Target, the Actinomycetes flavin reductase RutF (DIM6/NTAB family): MREFMSGFPTGVTVVTTTGRDGEPHGLTCTSMTSVALDPPTLLVCLRQNSRGTLSALLDRGAFAVNLLHDGAANTARLMARTAVDRFSGLRWNPSPLLRVPWLEDDTHATAECHVSGTVARGDHTVVFGEVAGTAKREGAPLLYGYRQFSSWRGAERFSAEPRN

Starting minibinder, 91 residues: GIIEVEIEIELEDGSKVVVYVTVDPDTDEQEIILYDADGNEKPNENDLDDEDDDDVVVVLVRRDPDDGSVRVIIHVFVKDNGELKLYIFRV

Predicted structure:
Amino acid sequence: MREFMSGFPTGVTVVTTTGRDGEPHGLTCTSMTSVALDPPTLLVCLRQNSRGTLSALLDRGAFAVNLLHDGAANTARLMARTAVDRFSGLRWNPSPLLRVPWLEDDTHATAECHVSGTVARGDHTVVFGEVAGTAKREGAPLLYGYRQFSSWRGAERFSAEPRN
Amino acid sequence: GIIEVEIEIELEDGSKVVVYVTVDPDTDEQEIILYDADGNEKPNENDLDDEDDDDVVVVLVRRDPDDGSVRVIIHVFVKDNGELKLYIFRV
Repeated sequence: MREFMSGFPTGVTVVTTTGRDGEPHGLTCTSMTSVALDPPTLLVCLRQNSRGTLSALLDRGAFAVNLLHDGAANTARLMARTAVDRFSGLRWNPSPLLRVPWLEDDTHATAECHVSGTVARGDHTVVFGEVAGTAKREGAPLLYGYRQFSSWRGAERFSAEPRN
Repeated sequence: GIIEVEIEIELEDGSKVVVYVTVDPDTDEQEIILYDADGNEKPNENDLDDEDDDDVVVVLVRRDPDDGSVRVIIHVFVKDNGELKLYIFRV
């Protein structure tokens, strides 16, 4: 499974929300996709053991999708970890409508979403989000494939045969 | 010119992590190299789906436009004895 999926390159997101005391929660997610245009709907697949991110997201009923730009690979690595207090090195603001965290320095685009449904499947939960608003920023997308980060220009150089 | 910083962090078990950072303040180009206690370069971990993170060292380098005496802020996140610790260096 992991070897097969590594050959399916994706963008990289950080999914964010707030807890009951207003603290930010987040988790790196490469399993985001568009579901529908009317109403505008996306999904993200989050681990059940997300150190409170999934439960905060479900309790809040809202979340953001932060599309990382190609300079933010270390933010992707950080937010993939299970440790607490990952937000101390990140600059973020509440989103305009739903007041969920939007990462400011690490993104080329953001979305804010209402939770519109969930499906538990094994060790993950599929979360459907109805998009309430988006913002666009400067930057090219961060890419992830073959267990490597790349940029739009650099992705043309992905090799079918690893050089190292 | 180029900003060069070497950071040494001693962990609770007595081992050390060394972080070497360069930043070009005109282009924001940066290089980050990690060394273990034996002086060997540590590989970057690129597994985004791994729930086990026994050895996590992540470095974020930011500009600080709000403080004219600070060119860059270096955040070093180190997992030490099961706890993520944050060290902040202003250059």

The site combines a helical stretch of the target (N74 to A80), the loop after it, and a patch around T28, Y144, R147 and F149. The binder meets it with an acidic loop (N44 to D53) and strands 4 to 6. Every structure, gain and loss described here is computed, not measured. Each trial alters the current lead, initially the starting design, and is compared with it.

## Trial 1

Consider L48T with L60N. Do they raise, lower or preserve binding?

Prediction: They lower it sharply. Binder L48 packs against target T28, A80, Y144 and F149, and binder L60 against target N74 and G89. The variant has no reliable pose, perhaps because polar replacements weaken both nonpolar contacts.

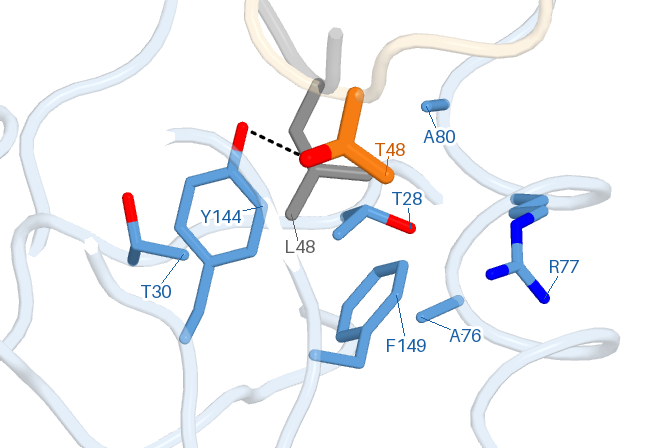
L48T near target T28, A80, Y144 and F149, with the old side chain gray, the new one orange and target residues blue. Each close-up shows one of several predicted models, with close polar atoms joined by dashes; only those that persist from model to model count as bonds in the text.

## Trial 2

Is N46Y harmful or helpful to the complex?

Prediction: Harmful. Binder N46 hydrogen-bonds with target R77, Y144 and R147 and rests against F149. Tyrosine may be too bulky for this network, though no dependable pose emerges to show it.

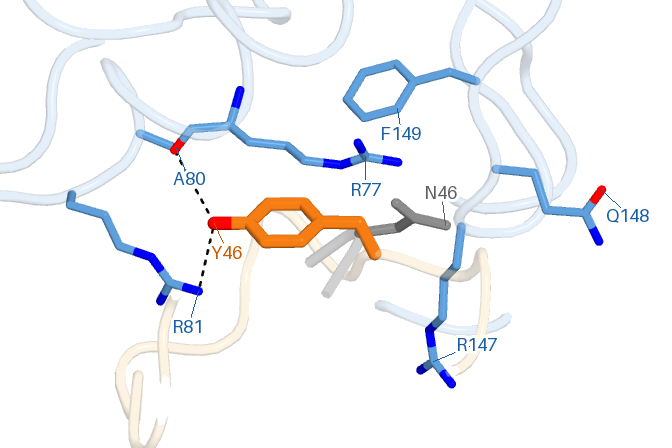
N46Y near target R77, R147 and F149.

## Trial 3

True or false: N46Q with V58Y would cost the binder some binding.

Prediction: True, a great deal. Glutamine lengthens the hydrogen-bonding side chain at 46, while tyrosine replaces a small valine lying against target N74 and L78. The pose becomes uncertain, and either change could be responsible.

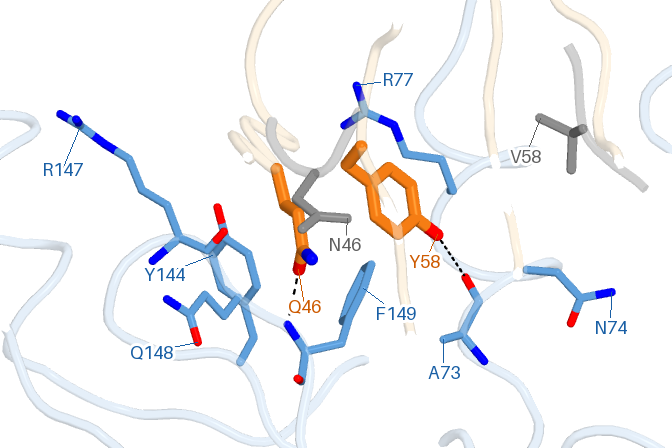
N46Q and V58Y near target N74, R77 and R147.

## Trial 4

Might L48A, E51Y and F77W together make a weaker binder?

Prediction: Yes, weaker. Alanine removes most of the side chain facing target Y144 and F149. The other substitutions enlarge residues touching target R47 (binder E51) and target L78 and G89 (binder F77). With no trustworthy pose, their effects remain unresolved.

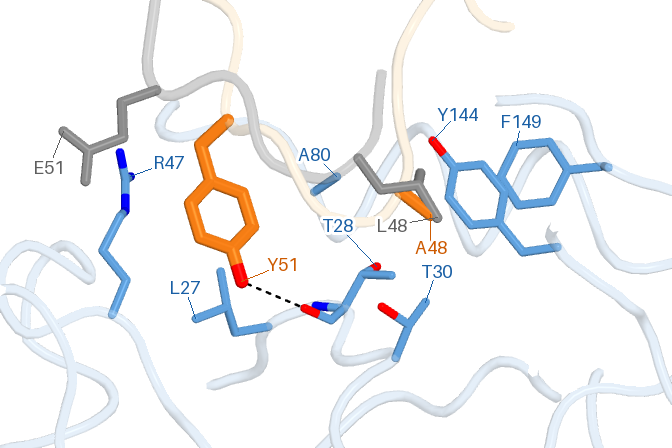
L48A and E51Y near target T28, R47, Y144 and F149.

## Trial 5

Is the variant with V58F, R62Q and F77Y going to bind worse?

Prediction: Yes, much worse. Binder R62 forms a salt bridge with target D106, which neutral glutamine cannot, and both other substitutions add bulk beside target L78. Lost charge and crowding are plausible causes, but the binder's placement is unclear.

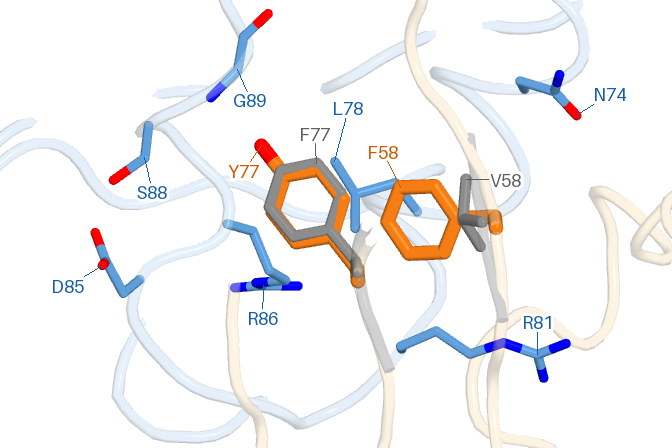
V58F and F77Y laid onto the earlier design's pose, near target N74, L78 and G89.

## Trial 6

Is it true that V58L would leave binding unaffected?

Prediction: No, binding drops steeply. One extra carbon against target N74 and L78 leaves the complex without a convincing pose. Valine may fit a tight space, and its branching also suits a strand. This fits the results with tyrosine and phenylalanine here.

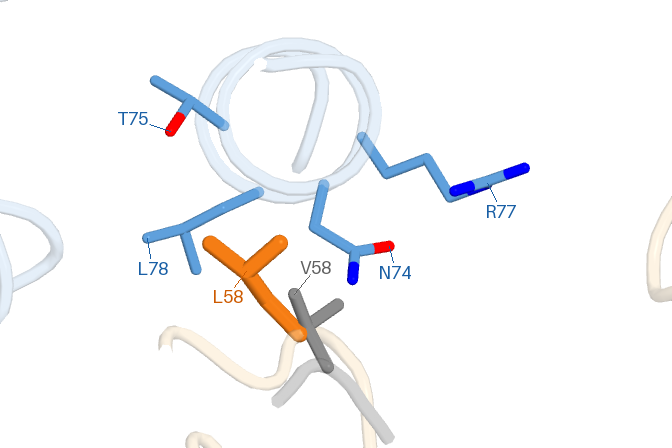
V58L laid onto the earlier design's pose, near target N74 and L78.

## Trial 7

Consider D53I, R62N and F77M together. Does binding rise, fall or hold?

Prediction: It falls. Isoleucine cannot make binder D53's side-chain hydrogen bonds to target T82, asparagine lacks the charge to pair with target D106, and methionine removes the ring beside target L78. No firm pose shows which matters most. The starting design remains the current lead.

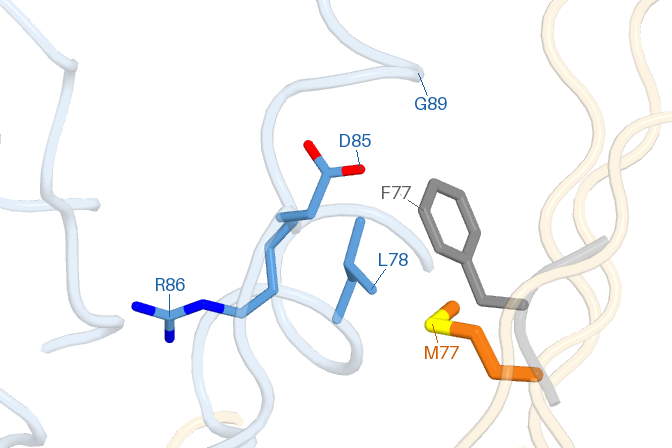
F77M laid onto the earlier design's pose, near target L78 and G89.

## Trial 8

Is L84E harmful or helpful to the complex?

Prediction: Very helpful. On strand 6, binder L84 packs against target A83, whereas glutamate forms a salt bridge with target R81, a likely source of the gain. The pose also shifts, rearranging the binder loop's contacts with target R77 and bringing binder L48 against target A76. This variant becomes the current lead.

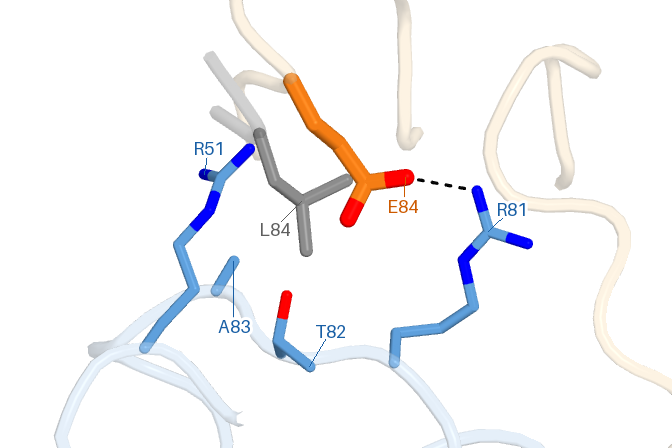
L84E near target R81 and A83, with the old binder laid onto the new pose.

## Trial 9

True or false: L48I with V56L would cost some binding.

Prediction: False; it gains binding. Binder I48 keeps target T28, Y144 and F149, trades A76 for R77 and A80, and loses a backbone hydrogen bond to Y144. Binder L56 lies against target R81, as valine does, and binder Q30 and D49 gain hydrogen bonds to target N74 and T30, respectively. A better fit may explain the gain, though neither substitution is isolated. Both join the current lead.

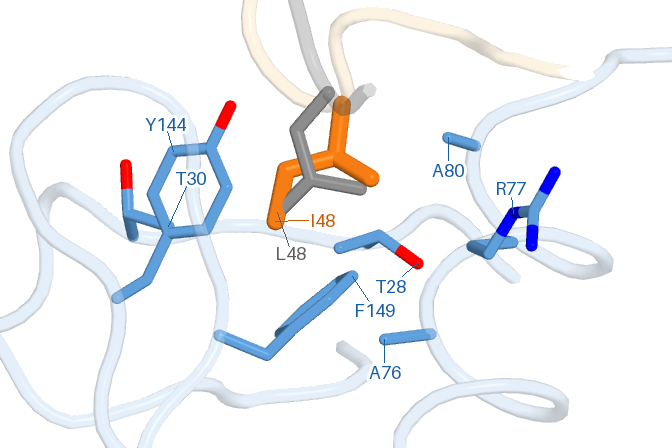
L48I among target T28, R77, A80, Y144 and F149.

## Trial 10

Could you tell me whether E51R with R62Q weakens binding?

Prediction: Yes, greatly. Binder position 51 gives up a hydrogen bond to target N49 and places a positive charge near target R47. Binder Q62 hydrogen-bonds to the backbone of target G89 but loses the D106 salt bridge. Both changes look electrostatically unfavorable.

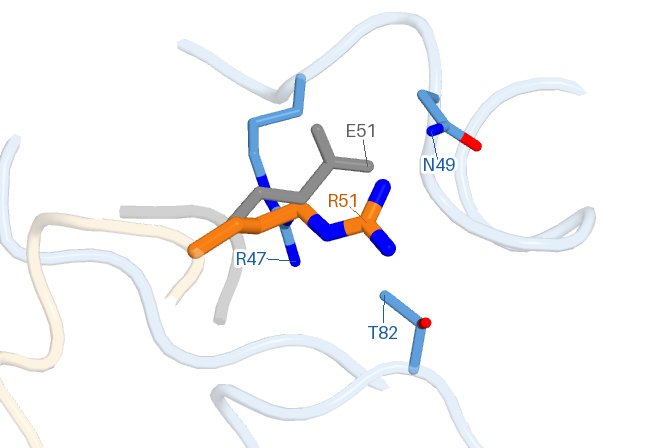
E51R near target R47 and N49.

## Trial 11

Will the variant with N46Y, I48F and D50E bind worse?

Prediction: Yes, worse. Binder Y46 leaves target R77 for A80 and R81, and binder F48 exchanges target R77 for T30. Binder E50 retains the salt bridge with target R2. The two rings may fit poorly, drawing the loop away from target R77.

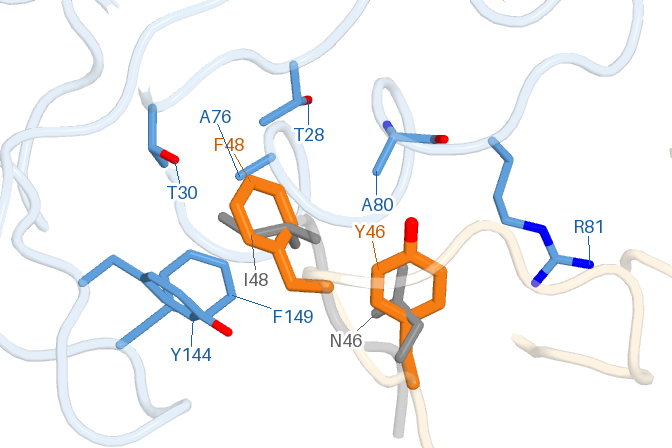
I48F and N46Y near target T28, A80, R81 and Y144.

## Trial 12

Would D47R, L56V and E84D together leave binding unaffected?

Prediction: No, binding drops. Arginine at binder position 47 replaces salt bridges to target R2 and R147 with a like charge near R147. Binder D84, apparently too short, loses the bridge to target R81, though binder V56 still touches that residue. The lost charge pairs probably explain the decline.

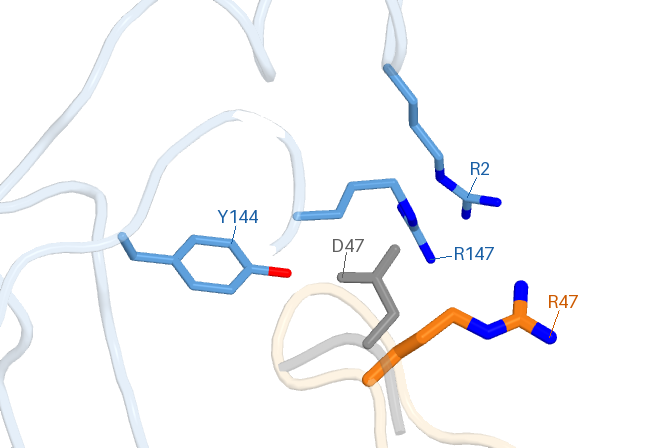
D47R near target R2, Y144 and R147.

## Trial 13

Consider D49E, D50E and R90K. Do they raise, lower or preserve binding?

Prediction: They raise it. Binder E49 keeps the hydrogen bond to target T30 and adds packing against T30 and Y144. Binder E50 now bridges to target R147 as well as R2, while binder K90 only grazes target S88, to which arginine hydrogen-bonds. Glutamate's longer reach may be the benefit, though the three are tested together. All enter the current lead.

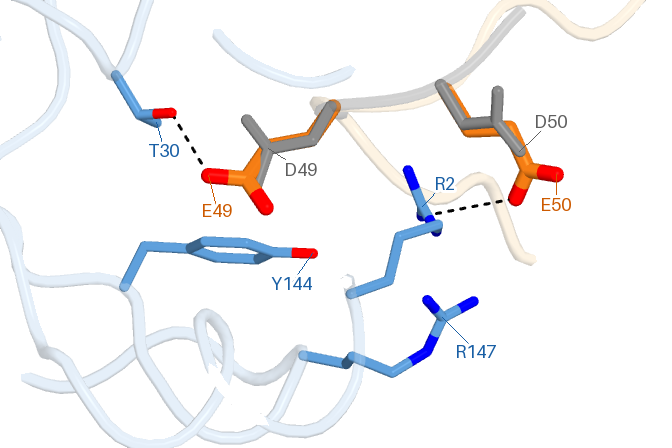
D49E and D50E near target R2, T30, Y144 and R147.

## Trial 14

Is N46F with F77Y harmful or helpful?

Prediction: Very harmful. Binder F46 abandons the hydrogen bonds to target R77 and rests on A80 and R81. Binder Y77 keeps its packing and adds a hydrogen bond to the backbone of target L78, but binder L86 loses target D85 and R86. Position 46 is the likelier culprit, given the earlier result for N46Y alone.

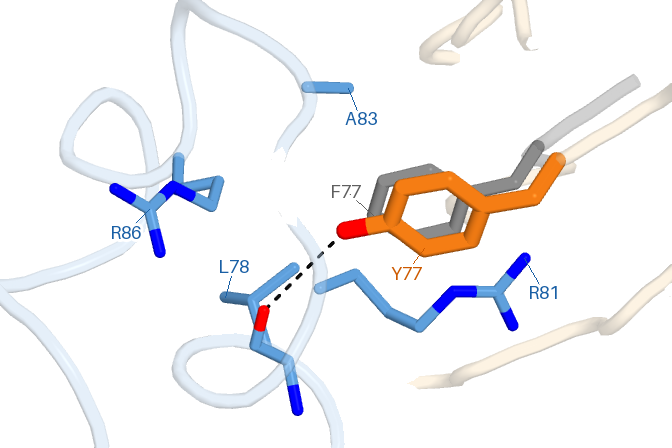
F77Y near target L78, R81 and A83.

## Trial 15

True or false: N46D, E50D and L56I together would cost some binding.

Prediction: True, binding is lost. Binder D46 swaps its hydrogen bonds with target R77 for a salt bridge with R81, and the shorter D50 no longer reaches target R147. Binder I56 still touches target R81, but binder I48 loses target V12 and T28. The new bridge apparently cannot offset these losses.

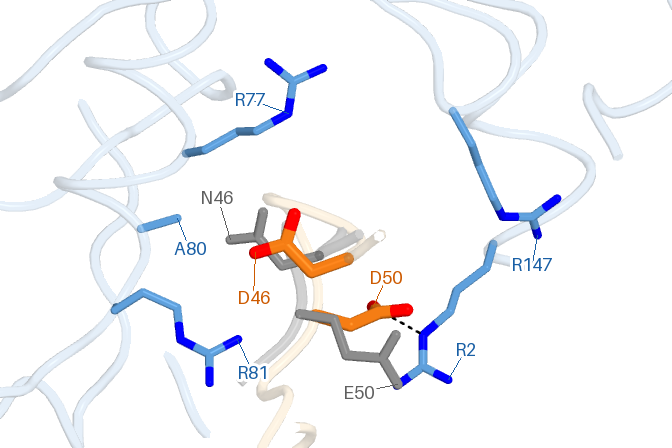
E50D and N46D near target R2, R77, R81 and R147.

## Trial 16

I wonder whether F77N makes this a weaker binder?

Prediction: Yes, weaker. Binder F77 covers target L78, R81 and A83, while asparagine reaches only R81. Binder E84 gains contacts with target T82 and A83, but these seem not to replace the ring's nonpolar packing.

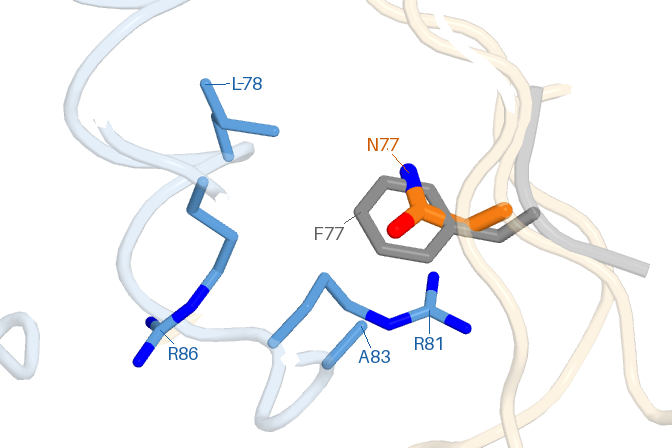
F77N near target L78, R81 and A83.

## The resulting design

The best design comes from trial 13. It carries L48I, D49E, D50E, V56L, L84E and R90K, has a confidently modelled interface, and is predicted to bind far better than the starting design.

Final sequence: GIIEVEIEIELEDGSKVVVYVTVDPDTDEQEIILYDADGNEKPNENDIEEEDDDDLVVVLVRRDPDDGSVRVIIHVFVKDNGEEKLYIFKV

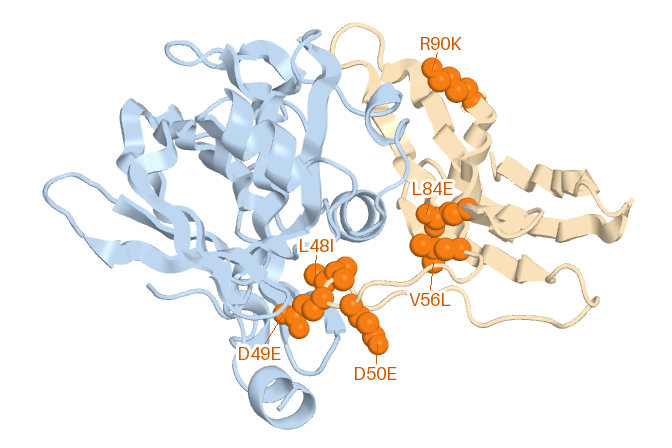
The whole final complex, with the target pale blue, the binder pale orange and side chains that differ from the start as orange spheres.

## What the target wants

The predictions favor acidic side chains long enough to reach the target's arginines: binder E84 for target R81, the only gain traced to a single substitution, and binder D47 and E50 for target R2 and R147. Binder E49 and E51 hydrogen-bond to target T30 and N49, respectively, while binder R62 supplies the positive partner for target D106.

For packing, they favor isoleucine at binder position 48 against target T28, Y144 and F149, valine at 58 against target N74 and L78, and phenylalanine at 77 over target L78, R81 and A83. Binder position 46 fares best as asparagine, hydrogen-bonded to target R77.

Single substitutions argue against tyrosine at binder position 46, leucine at 58 and asparagine at 77. Combined ones suggest also avoiding positive charge at 47 or 51, a neutral residue at 62, small or aromatic residues at 48, and shorter acids at 50 or 84.